Mutating a nanobody against a Caldisphaera UPF0033 protein

The starting design is a 123-residue nanobody that sits against a largely helical face of its target, a UPF0033 domain-containing protein from Caldisphaera. The target sequence may represent just one domain.

Target: MSAQQYDYRGKECPEGYVLVTRLLSKLNPGETIEVIMDSWRCATMIAYEFAKVASIEMKVDKLNQKDIKFVFKKKVQ

Starting design: DVQLVESGGGLVQPGGSLRLSCAASGFTFSLRSMGWFRQAPGKEREFIGGITLSGSLSYYAVSVKGRFTISRDNSKNTLYLQMNSLRPEDTAVYYCAASKLFVLDKEEDADYWGQGTLVTVSS

Here is the predicted structure of the unmutated complex.
């Protein structure tokens, strides 16, 4: 099965941040998840917080004019 | 070795303000999620609020939202709790906590604790 996707459209920060970071805290090494958001402000804060977190790989894609997709992967080590 | 040391507790009148500090050592402060908890006499320890790794965003329990503000200064390895509009029900021992997880909002997720600082709100 491919990466599990979580739809957090409609979530603003801080709620959105807590939800995403709870998912990231539960990732096993090598595991990938996808998160959909439509709050650009909250997505930017999440990206800022994780840009230099070495244990998490993060890719950000714009799906359309509103929606943003994160792809997060926990590194094996 | 990891240490968290709270300070700033004391006696304050209802409606007053108090600022707590938590000095941290023994770990990379900027890479730890941090939070504040409190324990009133006869009650379980409860979550008050937490803060992001950089300090850009904080989040709060409903009971303190709007009255308490959490901040951190990663250059000084210090976490702060500003408490305003204090009420007698805010009387408790206040604890600083840190987690190896990316978010801290439950007691069970805290890996490191301070010894606590007492805040008494009484007329």
């Amino acid at each position: 099965m491919s990466a599990q996707q979580y739809d957090y459209r409609g979530k603003e920060c801080p709620e959105g941040y807590v939800l995403v970071t709870r998912l990231l805290s539960k990732l096993n090494p090598g595991e990938t998840i996808e998160v959909i958001m439509d709050s650009w402000r909250c997505a930017t804060m999440i990206a800022y917080e994780f840009a230099k977190v070495a244990s998490i790989e993060m890719k950000v894609d714009k799906l359309n004019q509103k929606d943003i997709k994160f792809v997060f992967k926990k590194k094996v080590q | 070795d990891v240490q968290l040391v709270e300070s700033g507790g004391g006696l304050v009148q209802p409606g007053g303000s108090l600022r707590l500090s938590c000095a941290a050592s023994g770990f990379t402060f900027s890479l730890r999620s941090m939070g504040w908890f409190r324990q009133a006499p006869g009650k379980e320890r409860e979550f008050i609020g937490g803060i992001t790794l950089s300090g850009s965003l904080s989040y709060y329990a409903v009971s303190v939202k709007g009255r308490f503000t959490i901040s951190r200064d990663n250059s000084k390895n210090t976490l702060y709790l500003q408490m305003n509009s204090l009420r007698p029900e805010d009387t408790a021992v206040y604890y600083c906590a840190a987690s190896k997880l990316f978010v801290l909002d439950k007691e069970e997720d805290a890996d490191y604790w301070g010894q606590g600082t007492l805040v008494t709100v009484s007329s």

Numbering runs sequentially along each chain, without an antibody scheme. In the binder's CDR2 loop, Thr52, Leu53, Ser54 and Ser56 hydrogen-bond to target Glu49, while Leu57 and Tyr59 lie around target Pro14. In CDR3, Phe102 nestles among mostly hydrophobic target residues, and Asp105 forms a salt bridge with target Arg22. All structures and effects on binding here are computed rather than measured.

Suppose Tyr59Ala is introduced into the binder. What happens to its binding?

Result: It probably weakens. Tyr59 rests against target Pro14 and Val18, and alanine is likely too short to replace the ring. The mutant cannot be placed reliably on the target.

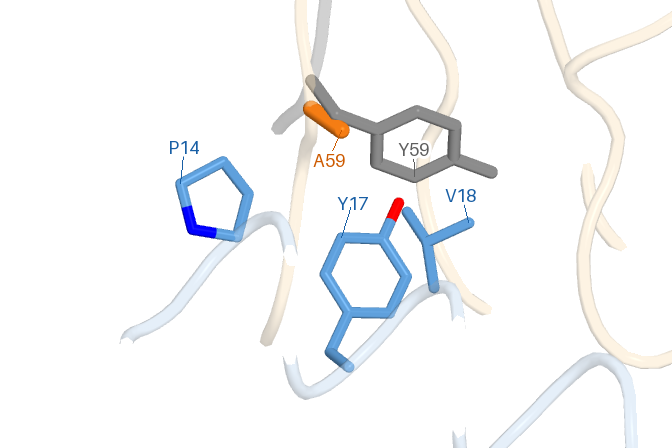
Tyr59Ala, with the old side chain in gray, the new one in orange, and target Pro14, Tyr17 and Val18 in blue. Dashes in these pictures mark polar contacts in a single prediction; some don't hold up in repeat predictions, and the text doesn't count them.

Does Leu101Phe reduce the binder's predicted affinity?

Result: Yes, it does. Either side chain contacts target Ser25, so the larger ring finds no new partner. Meanwhile, the backbone hydrogen bond between binder Leu53 and target Glu49 is lost.

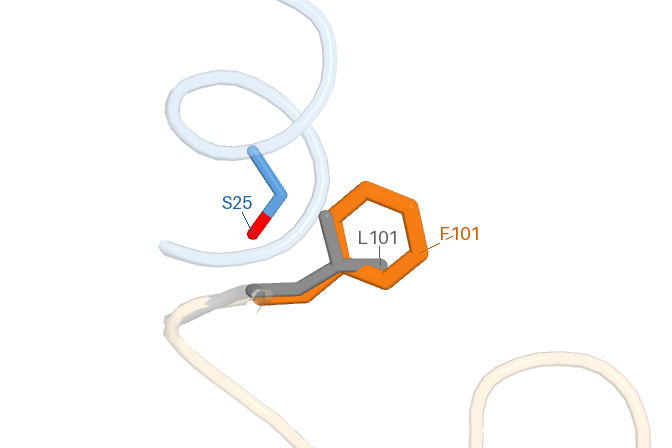
Leu101Phe beside target Ser25.

Is Phe102Met expected to enhance or reduce affinity?

Result: It is expected to reduce it. Phe102 contacts target Thr21, Leu24, Ser25, Phe50, Val53 and Ile56. Methionine lies against Glu49, Phe50 and Val53, its backbone hydrogen bond moves from target Ser25 to Tyr17, and neighboring contacts rearrange. A flexible chain seems to fill this pocket less well than a ring.

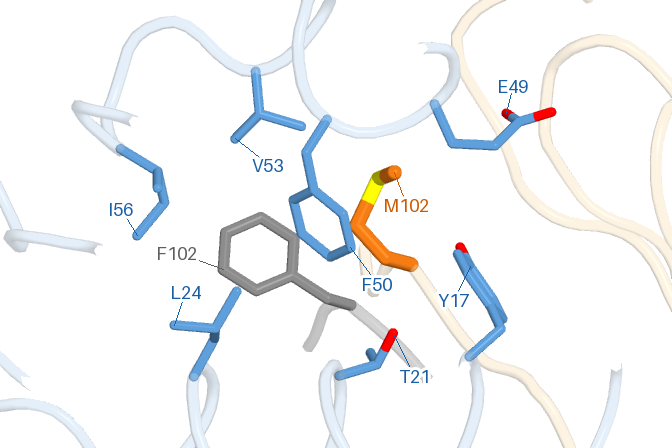
Phe102Met among target Tyr17, Thr21, Leu24, Glu49, Phe50, Val53 and Ile56.

With Phe102Val, does the binder become less sticky toward the target?

Result: Yes, it is predicted to be far less sticky. No dependable bound structure emerges, but valine, though hydrophobic, is presumably too small to span the pocket.

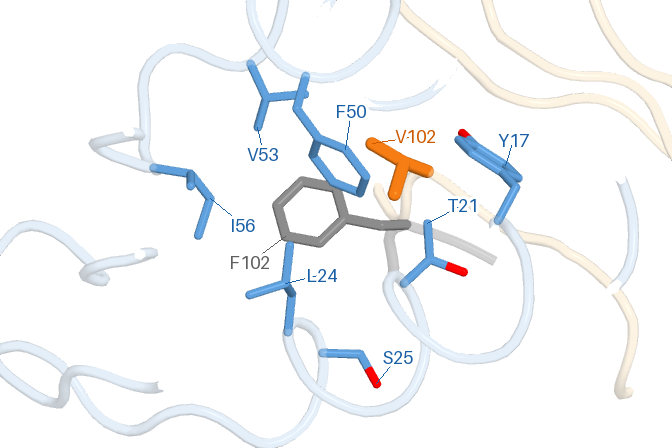
Phe102Val with target Thr21, Leu24, Ser25, Phe50, Val53 and Ile56.

Are Thr52Asp, Ser54Thr and Tyr59Phe together likely to strengthen binding?

Result: No, they probably weaken it greatly, and the starting design remains the best so far. Thr52 and Ser54 both hydrogen-bond to target Glu49, which an aspartate could repel. However, the new contacts are uncertain, and no single mutation can be blamed.

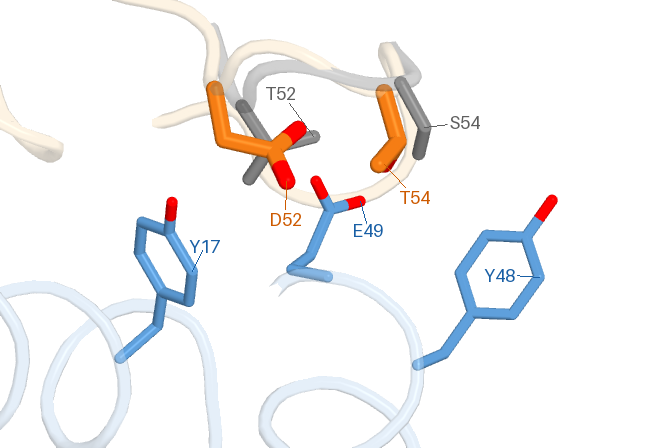
Thr52Asp and Ser54Thr laid onto the earlier design's pose, near target Tyr17, Tyr48 and Glu49.

Suppose Ser54Leu is introduced. How does binding respond?

Result: It likely improves, and this becomes the best design so far. Leucine gives up serine's side-chain hydrogen bond to target Glu49 but keeps the backbone one and lies against Tyr48 and Glu49. Binder Ser56 also gains a backbone hydrogen bond to that glutamate. These gains apparently outweigh the lost hydroxyl.

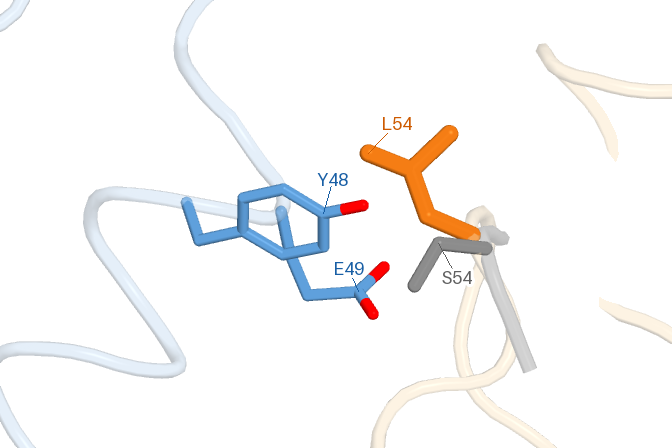
Ser54Leu beside target Tyr48 and Glu49.

Does adding Thr52Ser reduce the predicted affinity?

Result: No, it raises it greatly, and Thr52Ser is carried forward with Ser54Leu. Like threonine, serine contacts target Tyr17 and hydrogen-bonds to Glu49, and binder Tyr59 now reaches Tyr17 too. Removing a methyl group while keeping the hydroxyl may let the loop settle more snugly.

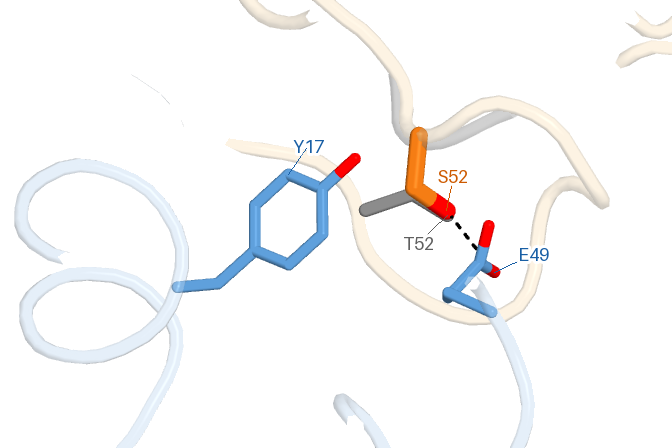
Thr52Ser beside target Tyr17 and Glu49.

Is the combination of Leu53Pro, Leu57Ile and Lys106Arg expected to enhance or reduce affinity?

Result: It is expected to reduce it. Proline, which has no backbone NH, loses Leu53's hydrogen bond to target Glu49, along with its contact with Phe50. Ile57 trades target Cys13 for Pro14, Arg106 puts positive charge near target Arg22, and binder Phe102 gains a backbone hydrogen bond to target Tyr17. Lost contacts or repulsion could be responsible, but this design cannot separate them.

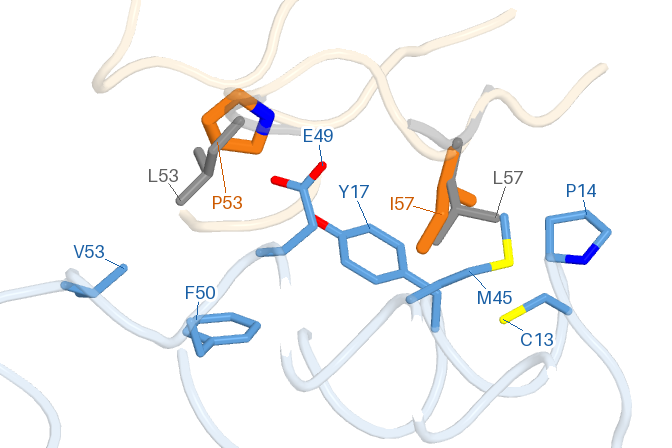
Leu57Ile and Leu53Pro with target Cys13, Pro14, Tyr17, Met45, Glu49 and Phe50.

With Gly55Tyr, does the binder become less sticky?

Result: Yes, far less sticky by prediction. Gly55 only grazes target Glu49, but sits within the loop that grips it. The mutant's placement is unreliable; a bulky ring may crowd the target helix or disturb a turn that needs glycine's flexibility.

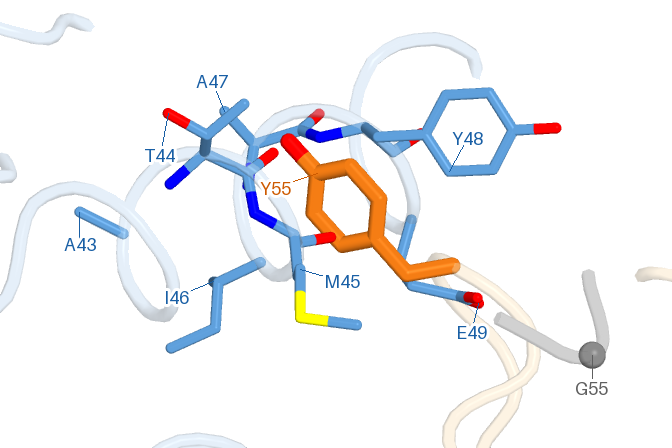
Gly55Tyr laid onto the earlier design's pose, beside target Ala43 through Glu49.

Is Leu53Met likely to strengthen binding?

Result: No, it is probably neutral and is not kept. Methionine preserves the backbone hydrogen bond to target Glu49 and the contact with Phe50. It also reaches target Val53, with no evident benefit.

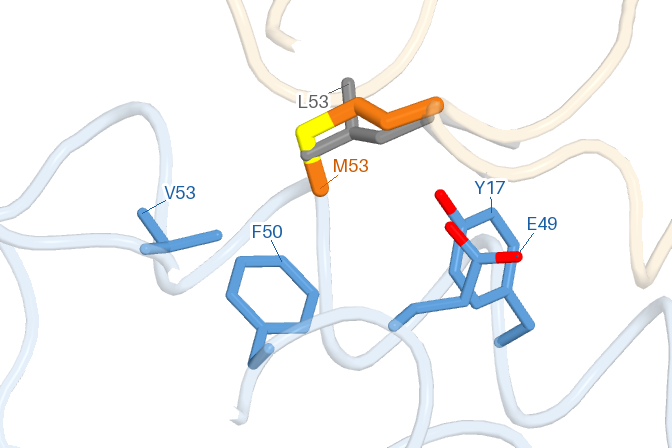
Leu53Met near target Tyr17, Glu49, Phe50 and Val53.

Suppose Asp105Gln is introduced. What happens to binding?

Result: Probably little changes, and Asp105 stays. The salt bridge to target Arg22 becomes a hydrogen bond, suggesting that a neutral polar partner serves about as well.

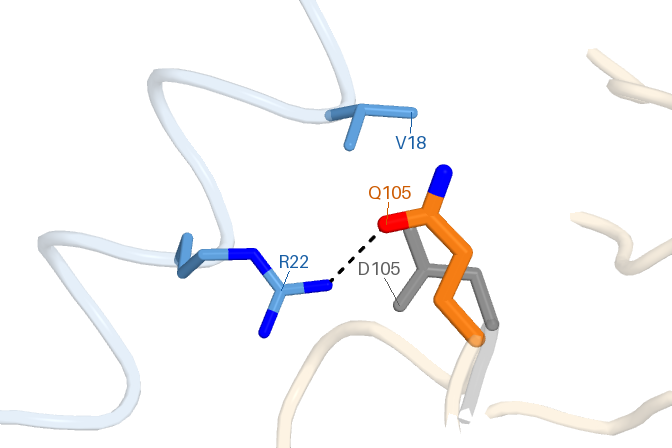
Asp105Gln near target Val18 and Arg22.

Does Lys106Arg alone reduce the predicted affinity?

Result: No, it leaves it about as is, and Lys106 stays. Lysine only brushes target Arg22, and arginine makes no consistent contact here, so neither seems to contribute much.

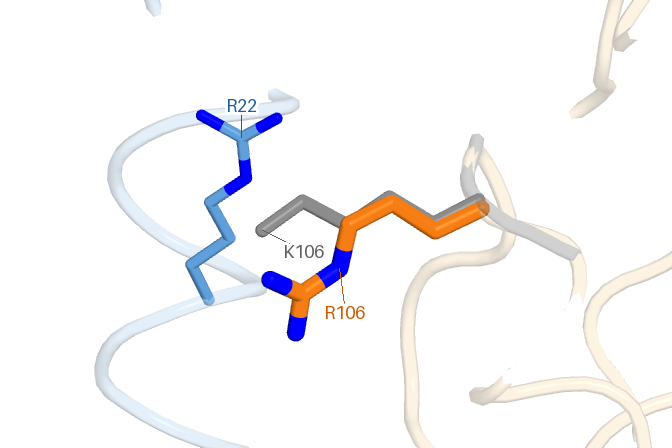
Lys106Arg with target Arg22.

Are Ser33Val, Leu53Pro and Leu57Ile together expected to enhance or reduce affinity?

Result: They are expected to enhance it, and all three join the best design so far. In CDR1, Ser33 has no stable target contact, whereas valine lightly touches target Tyr17. Pro53 again gives up the hydrogen bond to target Glu49, Ile57 again trades Cys13 for Pro14, and binder Val103 leaves target Val18. These contacts do not explain the gain. The same pair fares worse with Lys106Arg in place of Ser33Val, which hints at a role for valine, though it is not tested alone.

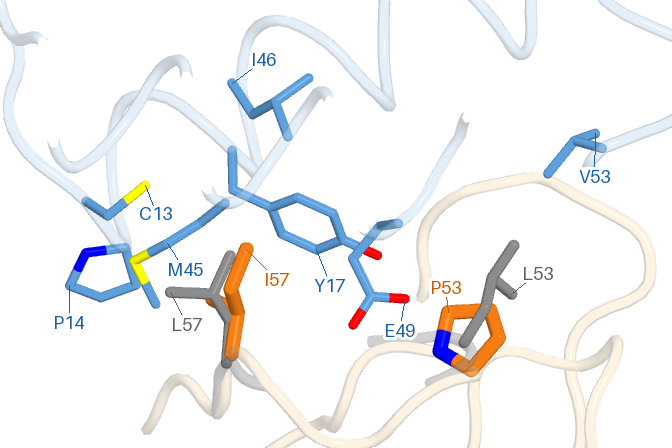
Leu57Ile and Leu53Pro with target Cys13, Pro14, Tyr17, Met45, Ile46 and Glu49.

With the reversal Ile57Leu, does the binder become less sticky?

Result: No, it is predicted to be about equally sticky, and Ile57 stays. Both isomers contact target Tyr17 and Met45, and it seems to matter little whether they also reach Pro14 or Cys13.

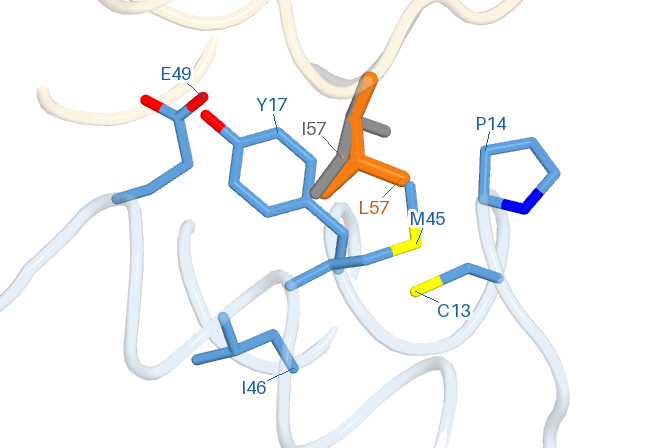
Ile57Leu among target Cys13, Pro14, Tyr17 and Met45.

Is Tyr59Phe alone likely to strengthen binding?

Result: No, it probably weakens it. The ring still meets target Pro14, Tyr17 and Val18, so local contacts do not explain the drop. Farther away, target Arg22 loses both a salt bridge with binder Asp109 and its closeness to the like-charged binder Lys106. The hydroxyl may influence how the whole binder sits.

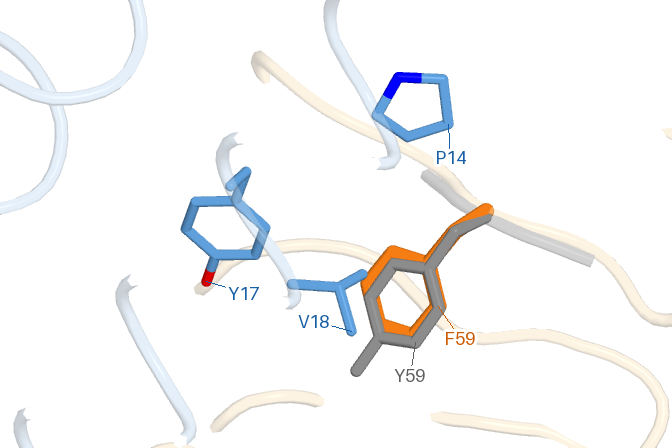
Tyr59Phe against target Pro14, Tyr17 and Val18.

Suppose Phe102Tyr is introduced. What happens to binding?

Result: Probably very little, and Phe102 stays. Tyrosine keeps the contacts with target Leu24, Phe50 and Ile56 and the backbone hydrogen bond to Ser25. It loses target Thr21 and Val53 but rests against Ser25 and hydrogen-bonds to Ser55, apparently an even exchange.

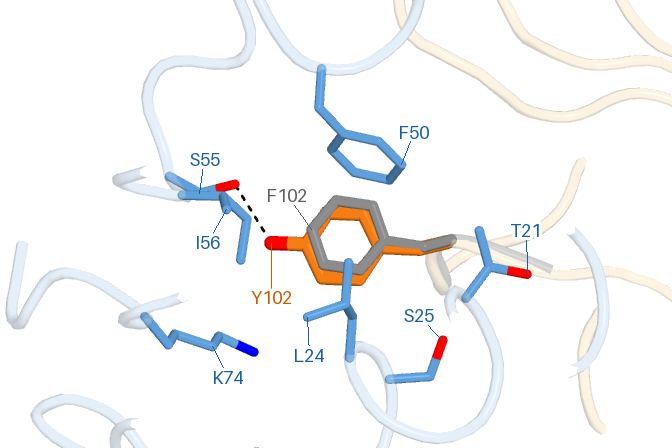
Phe102Tyr among target Thr21, Leu24, Ser25, Phe50, Ser55 and Ile56.

The best design overall carries Ser33Val, Thr52Ser, Leu53Pro, Ser54Leu and Leu57Ile. It is predicted to bind far better than the starting design, and its interface is modelled with confidence.

Final design: DVQLVESGGGLVQPGGSLRLSCAASGFTFSLRVMGWFRQAPGKEREFIGGISPLGSISYYAVSVKGRFTISRDNSKNTLYLQMNSLRPEDTAVYYCAASKLFVLDKEEDADYWGQGTLVTVSS

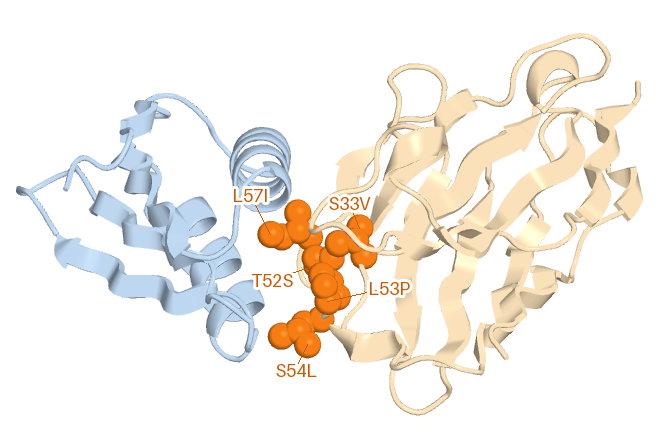
The final complex, with the target pale blue, the binder pale orange, and side chains that differ from the start as orange spheres.

For this target, the predictions favor a CDR2 that surrounds target Glu49 with hydrogen bonds and covers the nonpolar surface nearby. On the binder, that means a small hydroxyl side chain at 52, leucine at 54 against target Tyr48, glycine at 55 beside the hydrogen-bonding Ser56, leucine or isoleucine at 57, and tyrosine at 59. Val33 and Pro53 are supported only in combination. In CDR3, they favor phenylalanine or tyrosine at 102 for the pocket lined by target Leu24, Phe50 and Ile56, and accept aspartate or glutamine at 105 opposite target Arg22.

The predictions disfavor methionine or valine at binder position 102, phenylalanine at 101, a bulky ring at 55, and alanine or phenylalanine at 59. Negative charge beside target Glu49 is also suspect, although that evidence comes only from a design with several mutations.